A binder for this site on the ATP-dependent Clp protease proteolytic subunit of flowering plants (Mesangiospermae) faced a mixed chemical problem. Nonpolar side chains on the target's helix and strands lay beside charged groups and polar loops, and covering the former risked stripping water from the latter.

The target sequence was: MRGAESDPMGLLLRERIVFLGNEIDDFVADAIISQLLLLDAQDPSKDIRLFVNSPGGSLSATMGIYDVLQFLRADVSTIALGIAASTASIILGGGTKGKRLAMPNTRIMIHQPMGGFSGQALDVEVQATEIMHNKNTVIEIISNFTGRTIEQVEKDIDRDRYLSPIEAVEYGIIDGVIDRDSIIPLMPVPDKVKPRLSYEDLTDPKFFQPEIPDDEIY

The starting design, a helical minibinder of 89 residues, was: MSKSQVQLLLYILVAIDIEGLSKDNKARLRDALEDAADAQNNEELIEVAEESIKVLEEAYAESDDEETKEDIEEVLGFIKEVLEELRNQ

Here is the predicted structure of the unmutated complex.
Amino acid sequence: MRGAESDPMGLLLRERIVFLGNEIDDFVADAIISQLLLLDAQDPSKDIRLFVNSPGGSLSATMGIYDVLQFLRADVSTIALGIAASTASIILGGGTKGKRLAMPNTRIMIHQPMGGFSGQALDVEVQATEIMHNKNTVIEIISNFTGRTIEQVEKDIDRDRYLSPIEAVEYGIIDGVIDRDSIIPLMPVPDKVKPRLSYEDLTDPKFFQPEIPDDEIY
Amino acid sequence: MSKSQVQLLLYILVAIDIEGLSKDNKARLRDALEDAADAQNNEELIEVAEESIKVLEEAYAESDDEETKEDIEEVLGFIKEVLEELRNQ
């Protein structure tokens, strides 16, 4: 029954598609990282499509994936569908700028990392220091990929905050929303209006070219 | 988005990338992809899966290329599995 060619993951991988569809833990992260590195080694000039439908998970595991995304030679188009919440939004925003996208009905959530160690009262200072480090790391990363200030991001992630795809473009997490109709602007465009993306654009290799910057999706 | 909807969408995307498909058949699969993304219930997803299967079966019959036929057969099997899951829900 099972062969290499009958495996859904193998099918996707041959098309340079990586799917993050689970809560993020070390096992999931190792699998995603291995796939990204394999695809990059096979052809660093062809885009990789990383689809994200995840509630998030371990920050340390997430940072492993994020660091690899920054390391790859190939561009990585991150595409959210369903939900990209918590640490998964870090993966979404960590894709190649101009190639970070969401399906129209996606829910995107940002918030500060939750965490801490259980333990004795004697370890309270160590736990508090680690919690603050994790928070600062997340704020710095979000500030970097959105272009927003550290202060602004810190304030914005203090609570759970769900964003529509359009709001996520405005915030700077993603660059565009995939839409069936090309007539309605997705966000303000200062000078020119470009055609809106369609599902045909998603399936076209040119879709992963730099001609889909965030200002073309407005 | 349900698990079945995500699976169907990704499998149709893989099918569109099959190099040996005709322009017309790729266009039909792109329409199915849009319909999968827009589907609001299982009945609509079933219709998309059925149309995708029809296109791929026609493409299989039209092809003389063994590699193309193998690629079609593989993705067709996965879409049929999703269809069965949808019908049992």
């Amino acid at each position: 029954m099972r062969g290499a060619e009958s495996d859904p993951m193998g099918l996707l991988l041959r098309e340079r598609i990586v799917f993050l569809g689970n809560e993020i833990d070390d096992f999931v992260a190792d699998a995603i990282i291995s796939q990204l590195l394999l695809l990059d080694a096979q052809d660093p000039s062809k885009d990789i499509r990383l689809f994200v439908n995840s509630p998030g998970g371990s920050l340390s595991a997430t940072m492993g994936i994020y660091d690899v995304l920054q390391f790859l030679r190939a561009d990585v188009s991150t595409i959210a569908l369903g939900i990209a919440a918590s640490t998964a939004s870090i993966i979404l925003g960590g894709g190649t700028k101009g190639k970070r996208l969401a399906m129209p009905n996606t829910r995107i959530m940002i918030h500060q990392p939750m965490g801490g160690f259980s333990g004795q009262a004697l370890d309270v200072e160590v736990q508090a220091t680690e919690i603050m480090h994790n928070k600062n790391t997340v704020i710095e990363i979000i500030s970097n990929f959105t272009g927003r200030t550290i202060e602004q991001v810190e304030k914005d992630i203090d609570r759970d905050r769900y964003l529509s795809p359009i709001e996520a473009v405005e915030y700077g997490i993603i660059d565009g929303v995939i839409d069936r109709d090309s007539i309605i602007p997705l966000m303000p465009v200062p000078d020119k209006v470009k055609p809106r993306l369609s599902y045909e654009d998603l399936t076209d290799p040119k879709f992963f070219q730099p001609e889909i910057p965030d200002d073309e999706i407005y | 988005m349900s698990k079945s909807q995500v699976q169907l969408l990704l499998y149709i995307l893989v099918a569109i990338d099959i190099e040996g498909l005709s322009k017309d058949n790729k266009a039909r699969l792109r329409d199915a992809l849009e319909d999968a993304a827009d589907a609001q219930n299982n009945e609509e997803l079933i219709e998309v899966a059925e149309e995708s299967i029809k296109v791929l079966e026609e493409a299989y019959a039209e092809s003389d290329d063994e590699e193309t036929k193998e690629d079609i057969e593989e993705v067709l099997g996965f879409i049929k599995e999703v269809l069965e899951e949808l019908r049992n829900q």

All structures and changes in binding described here came from computation, not experiment. Each round altered the best design so far. Residues in three-letter form belong to the target unless marked as the binder's.

The first round changed glutamate 34 to leucine in the binder's second helix, where the glutamate had touched Tyr199 and formed a salt bridge with Arg180. The modelled interaction became far stronger, and the mutation was kept. The binder shifted, settling the leucine against Pro104, Asp179 and Arg180, while its Leu33 reached Met103 and its Asp38 hydrogen-bonded to Asn105. Covering the proline ring and neighbouring side-chain carbons was probably worth more than the salt bridge.

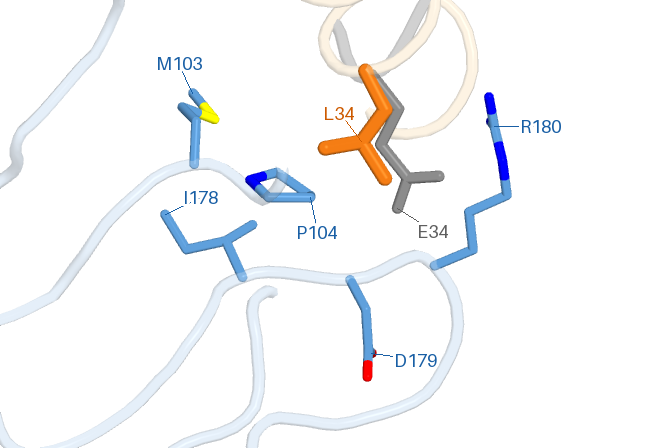
Glutamate 34 to leucine near Pro104, Asp179 and Arg180, with the old side chain gray, the new one orange and target residues blue. Each close-up shows one of several predicted models, with close polar atoms joined by dashes; only those that persist from model to model count as bonds in the text.

The second round changed valine 6 to alanine in the first helix, where the valine had rested on Phe19. Predicted binding weakened, so valine stayed. Alanine still reached Phe19, but its single methyl group presumably covered less of the ring.

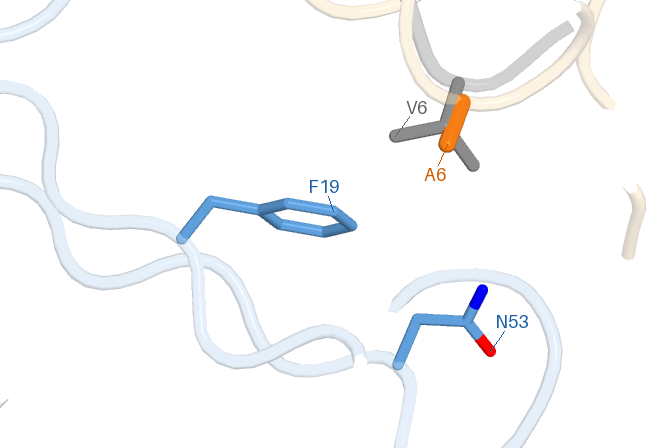
Valine 6 to alanine, with the target's Phe19 and Asn53.

Further along that helix, tyrosine 11 to leucine replaced a ring that lay against Leu11. The modelled interaction was essentially unchanged, and tyrosine was retained. The leucine only grazed Pro8 and Leu11, while a shift brought the binder's Leu9 onto Leu81, perhaps offsetting a small loss.

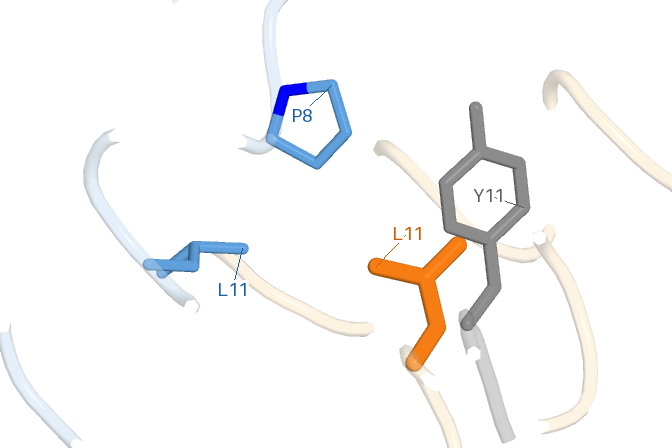
Tyrosine 11 to leucine beside the target's Pro8 and Leu11.

Round four changed leucine 10 to phenylalanine at a position nestled among Leu12, Phe19 and Phe51. The modelled interaction weakened sharply, and leucine remained. The ring kept those partners and added Ile17, but the binder moved, suggesting that this nonpolar patch could not take the extra bulk without disturbing the wider fit.

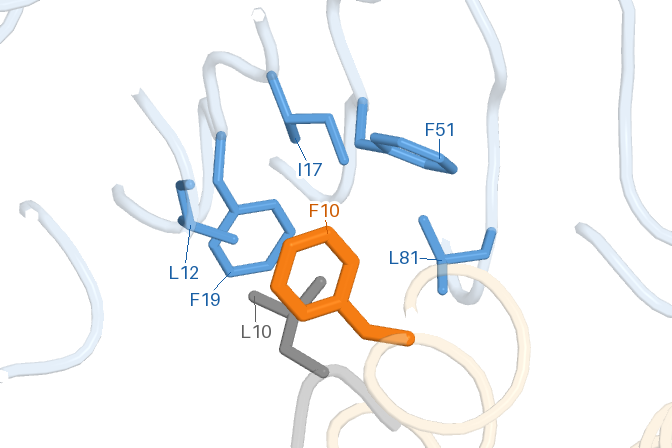
Leucine 10 to phenylalanine among Leu12, Ile17, Phe19 and Phe51.

In the fourth helix, glutamate 74 to phenylalanine replaced a residue that touched Leu11 and paired with the positive charge of Arg14. Predicted binding was much weaker, and the variant was set aside. Phenylalanine contacted the target's Met1, Leu11 and Arg14, but this packing apparently could not make up for the lost salt bridge.

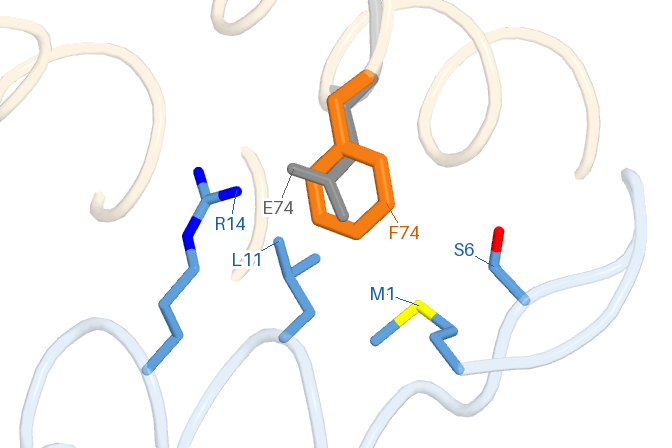
Glutamate 74 to phenylalanine near the target's Met1, Leu11 and Arg14.

Round six changed alanine 37 to aspartate, at a second-helix position that had no steady contact with the target. The modelled interaction grew stronger, making this the best design so far. Aspartate lay against Met103 and hydrogen-bonded to Asn105. Its short carboxylate probably supplied acceptors at a suitable distance from this polar loop, which alanine could not do.

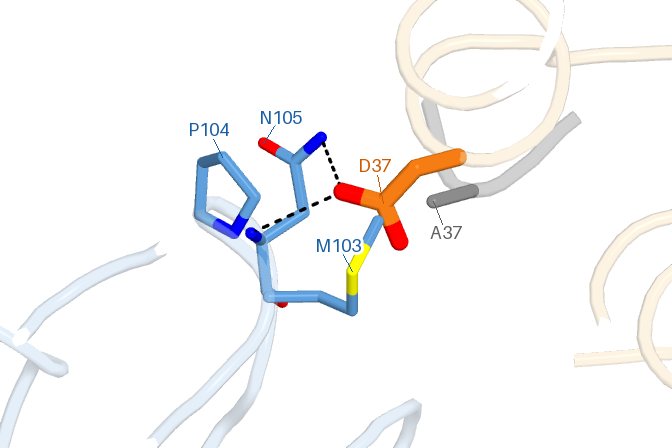
Alanine 37 to aspartate beside Met103, Pro104 and Asn105.

The next round combined leucine 13 to valine with aspartate 38 to alanine. The leucine had touched Phe51, and the aspartate had hydrogen-bonded to Asn105. Together the mutations strengthened predicted binding, and both were carried forward. Valine still met Phe51, whereas alanine scarcely reached Asn105. The binder's Leu9 gained Leu81, and its Asp37 packed against Asn105, losing a backbone hydrogen bond but remaining bonded to that residue. Smaller side chains may have let the helices settle, although neither mutation could be credited alone.

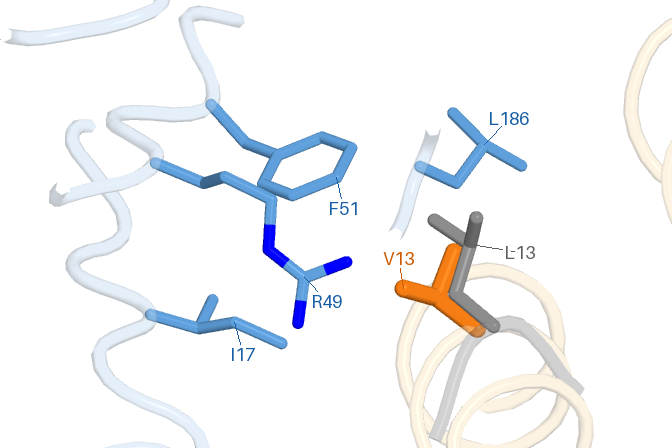
Leucine 13 to valine, with Ile17, Arg49, Phe51 and Leu186.

Round eight changed valine 14 to phenylalanine, where the valine had sat against Leu11 and Glu15 on the target's helix. The result was a weaker modelled interaction, and valine was kept. The ring found no new partners, so it probably added bulk beside a charged group without useful extra burial.

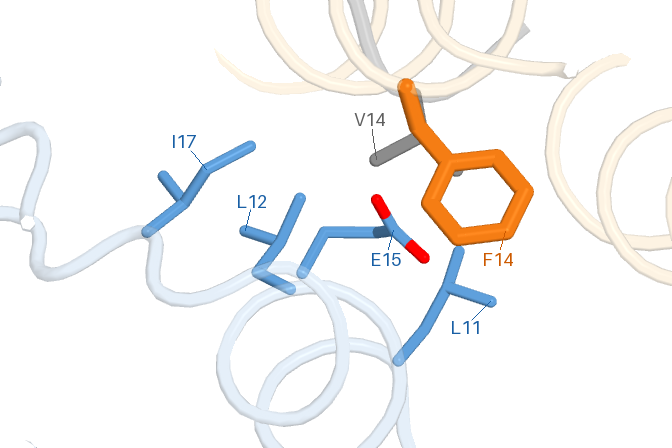
Valine 14 to phenylalanine near Leu11, Leu12, Glu15 and Ile17.

Phenylalanine 78 to alanine then removed a fourth-helix ring that spanned Ser6, Asp7, Pro8 and Leu11. Predicted binding hardly moved, and the mutation was not adopted. Alanine merely brushed Leu11, implying that the ring's broad contact with this partly polar stretch had contributed little.

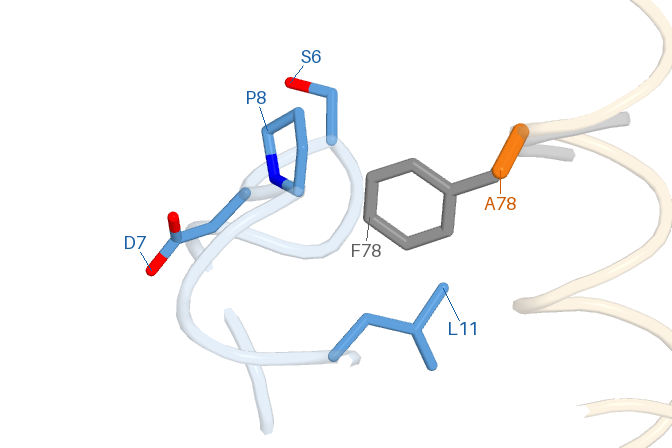
Phenylalanine 78 to alanine beside Ser6, Asp7, Pro8 and Leu11.

Round ten paired asparagine 25 to glutamine with leucine 34 to phenylalanine. The asparagine had no lasting target contact, while the leucine touched Pro104, Asp179 and Arg180. The modelled interaction held level, and neither mutation was kept. Glutamine also found no partner. Phenylalanine added Met103 and Ile178, but the binder's Asp37 lost its packing on Asn105 and its hydrogen bond to that residue's backbone, so gains and losses may have cancelled.

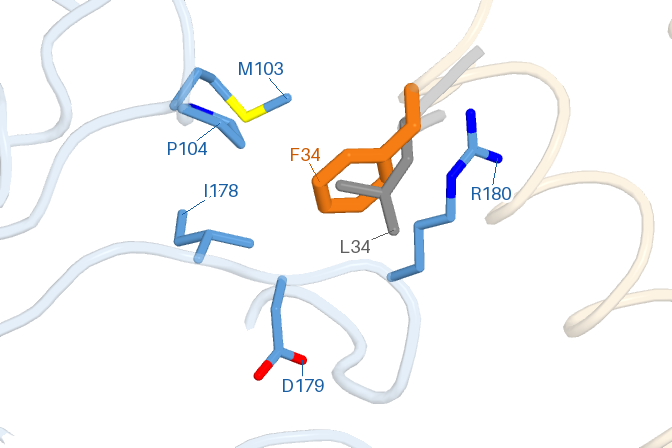
Leucine 34 to phenylalanine among Met103, Pro104, Ile178, Asp179 and Arg180.

Leucine 34 to tyrosine was next tried with aspartate 37 to lysine. The leucine had lain on Pro104, Asp179 and Arg180, and the aspartate had touched Met103 and hydrogen-bonded to Asn105. Predicted binding declined, and the pair was dropped. Tyrosine lost Asp179, while lysine kept Met103 but exchanged Asn105 for a hydrogen bond to the Pro104 backbone. The binder's Leu9 and Leu33 also lost contacts. Losing Asn105 was a plausible cause, but the two mutations' effects could not be separated.

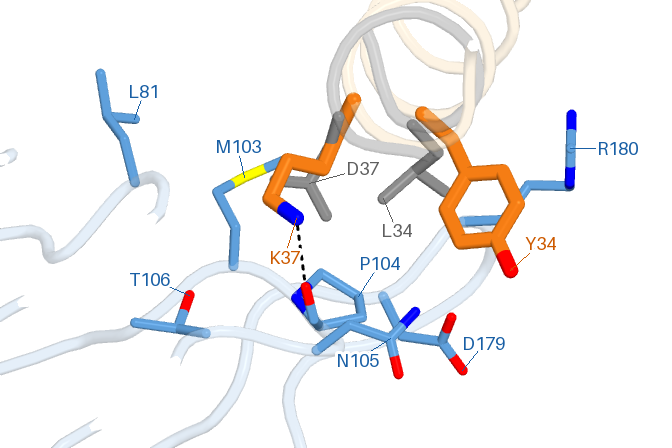
Leucine 34 to tyrosine and aspartate 37 to lysine near Met103, Pro104, Asn105 and Arg180.

Round twelve joined valine 6 to phenylalanine with aspartate 17 to phenylalanine. The valine had touched Phe19 and Leu81, and the aspartate had formed a salt bridge with Arg49 despite lying near the like charge of Glu15. A far weaker modelled interaction ruled the pair out. The ring at position 6 met Phe19 and Gly21, and that at 17 met Ile17, Arg49 and Leu186 through Pro188. The binder shifted, and its Leu10 left Phe51. Crowding, the lost salt bridge or both could have been responsible.

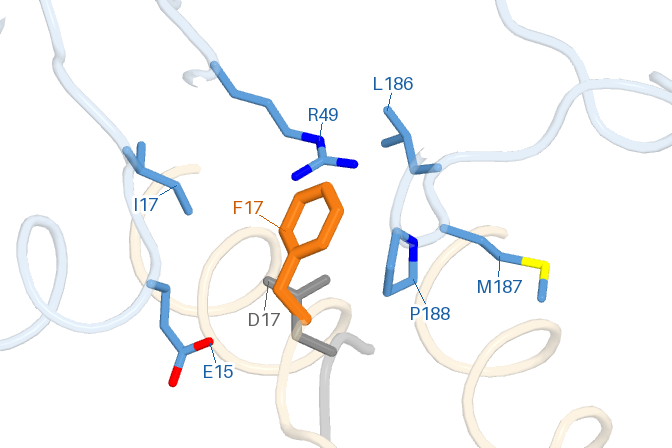
Aspartate 17 to phenylalanine, with Glu15, Ile17, Arg49 and Leu186 through Pro188.

The following round changed lysine 26 to isoleucine and phenylalanine 78 to isoleucine. The lysine had no regular partner, while the ring covered Ser6 through Pro8 and Leu11. Predicted binding stayed about the same, and both original residues were retained. Position 26 remained unengaged and position 78 kept only Pro8, while the binder's Tyr11 gained Leu12 and a hydrogen bond to the Pro8 backbone. The ring at 78 again appeared dispensable.

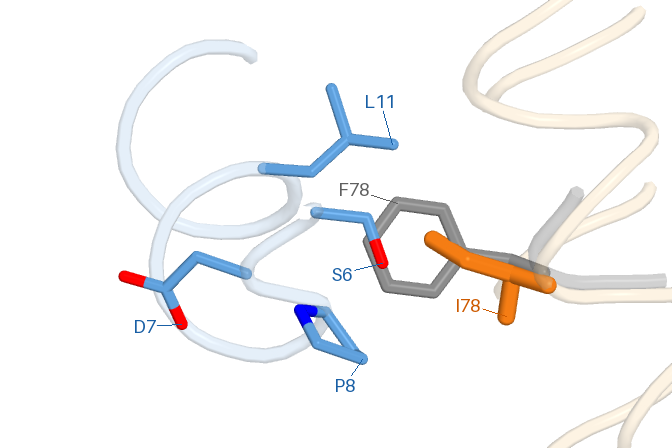
Phenylalanine 78 to isoleucine beside Ser6, Asp7, Pro8 and Leu11.

Round fourteen combined valine 6 to leucine, at the contact with Phe19 and Leu81, and aspartate 37 to isoleucine, at the contact with Met103 and Asn105. The modelled interaction weakened greatly, and the variant was discarded. Leucine kept only Phe19, and isoleucine only Met103. A hydrocarbon side chain could not reproduce the hydrogen bonds to Asn105, although a poorer fit at position 6 may have shared the blame.

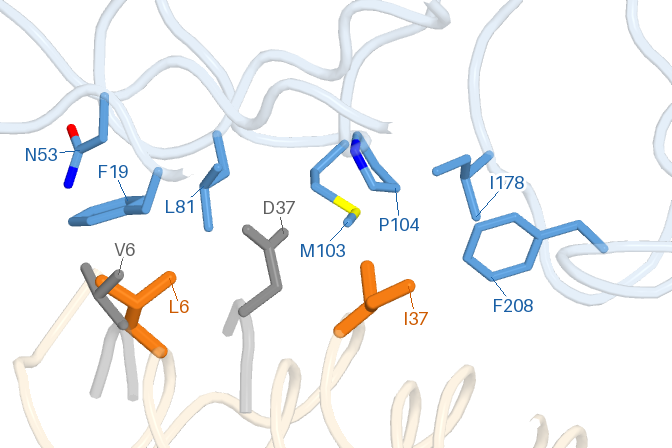
Valine 6 to leucine and aspartate 37 to isoleucine, with Phe19, Leu81, Met103 and Pro104.

Lysine 26 to tryptophan then placed a large ring at a second-helix position without a steady target contact. No appreciable change in predicted binding followed, and lysine stayed. The binder's Arg30 gained a hydrogen bond to the Arg180 backbone, but the tryptophan itself remained unengaged, probably because it lay outside the interface.

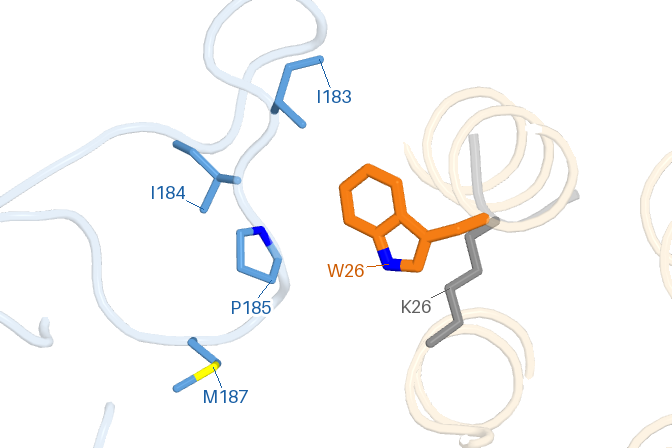
Lysine 26 to tryptophan, with Ile183, Ile184, Pro185 and Met187.

Round sixteen repeated tyrosine 11 to leucine on the updated design, in which the tyrosine still rested on Leu11. The modelled interaction was again little altered, and the mutation was not kept. The leucine touched Pro8 instead, and the binder's Glu74 lost contact with Leu11. The position seemed to tolerate either side chain.

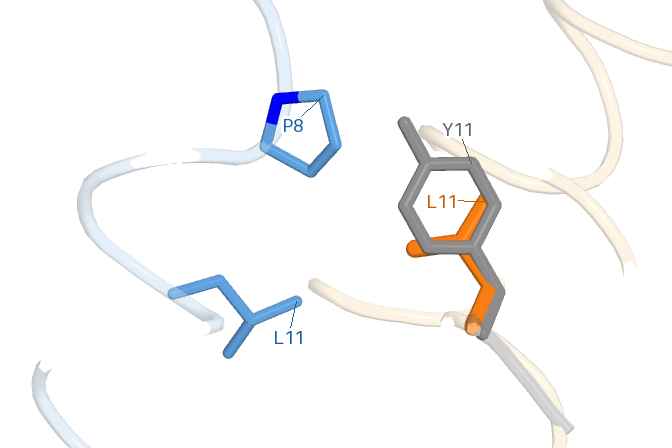
Tyrosine 11 to leucine near the target's Pro8 and Leu11.

The best design overall came from round seven and carried glutamate 34 to leucine, alanine 37 to aspartate, leucine 13 to valine and aspartate 38 to alanine. Its predicted binding was far stronger than that of the start, and its interface was modelled with confidence.

Its sequence was: MSKSQVQLLLYIVVAIDIEGLSKDNKARLRDALLDADAAQNNEELIEVAEESIKVLEEAYAESDDEETKEDIEEVLGFIKEVLEELRNQ

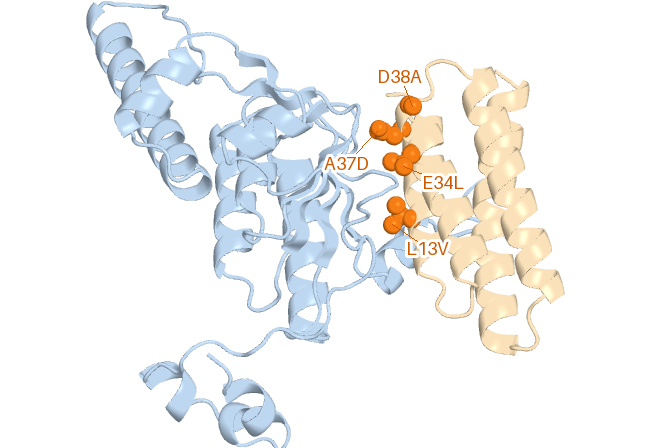
The final complex, with the target pale blue, the binder pale orange and side chains that differ from the start as orange spheres.

Overall, the predictions favored compact nonpolar side chains on the binder's first helix: valine at 6 against Phe19 and Leu81, leucine at 10 among Leu12, Phe19 and Phe51, and valine at 14 against Leu11 and Glu15. Valine at 13 was favored together with alanine at 38. On the second helix, they favored a nonpolar residue at 34 over Pro104, with leucine and phenylalanine faring similarly, and aspartate at 37 to hydrogen-bond with Asn105. On the fourth, they favored keeping glutamate at 74 opposite Arg14. Binder positions 11, 25, 26 and 78 tolerated the substitutions tried.

The predictions argued against alanine at 6 and phenylalanine at 10, 14 or 74. Less certainly, because those mutations came in pairs, they disfavored enlarging position 6, placing tyrosine at 34, or giving up the aspartates at 17 and 37. Matching the size and polarity of each patch was a better guide to predicted binding than simply touching more of the target.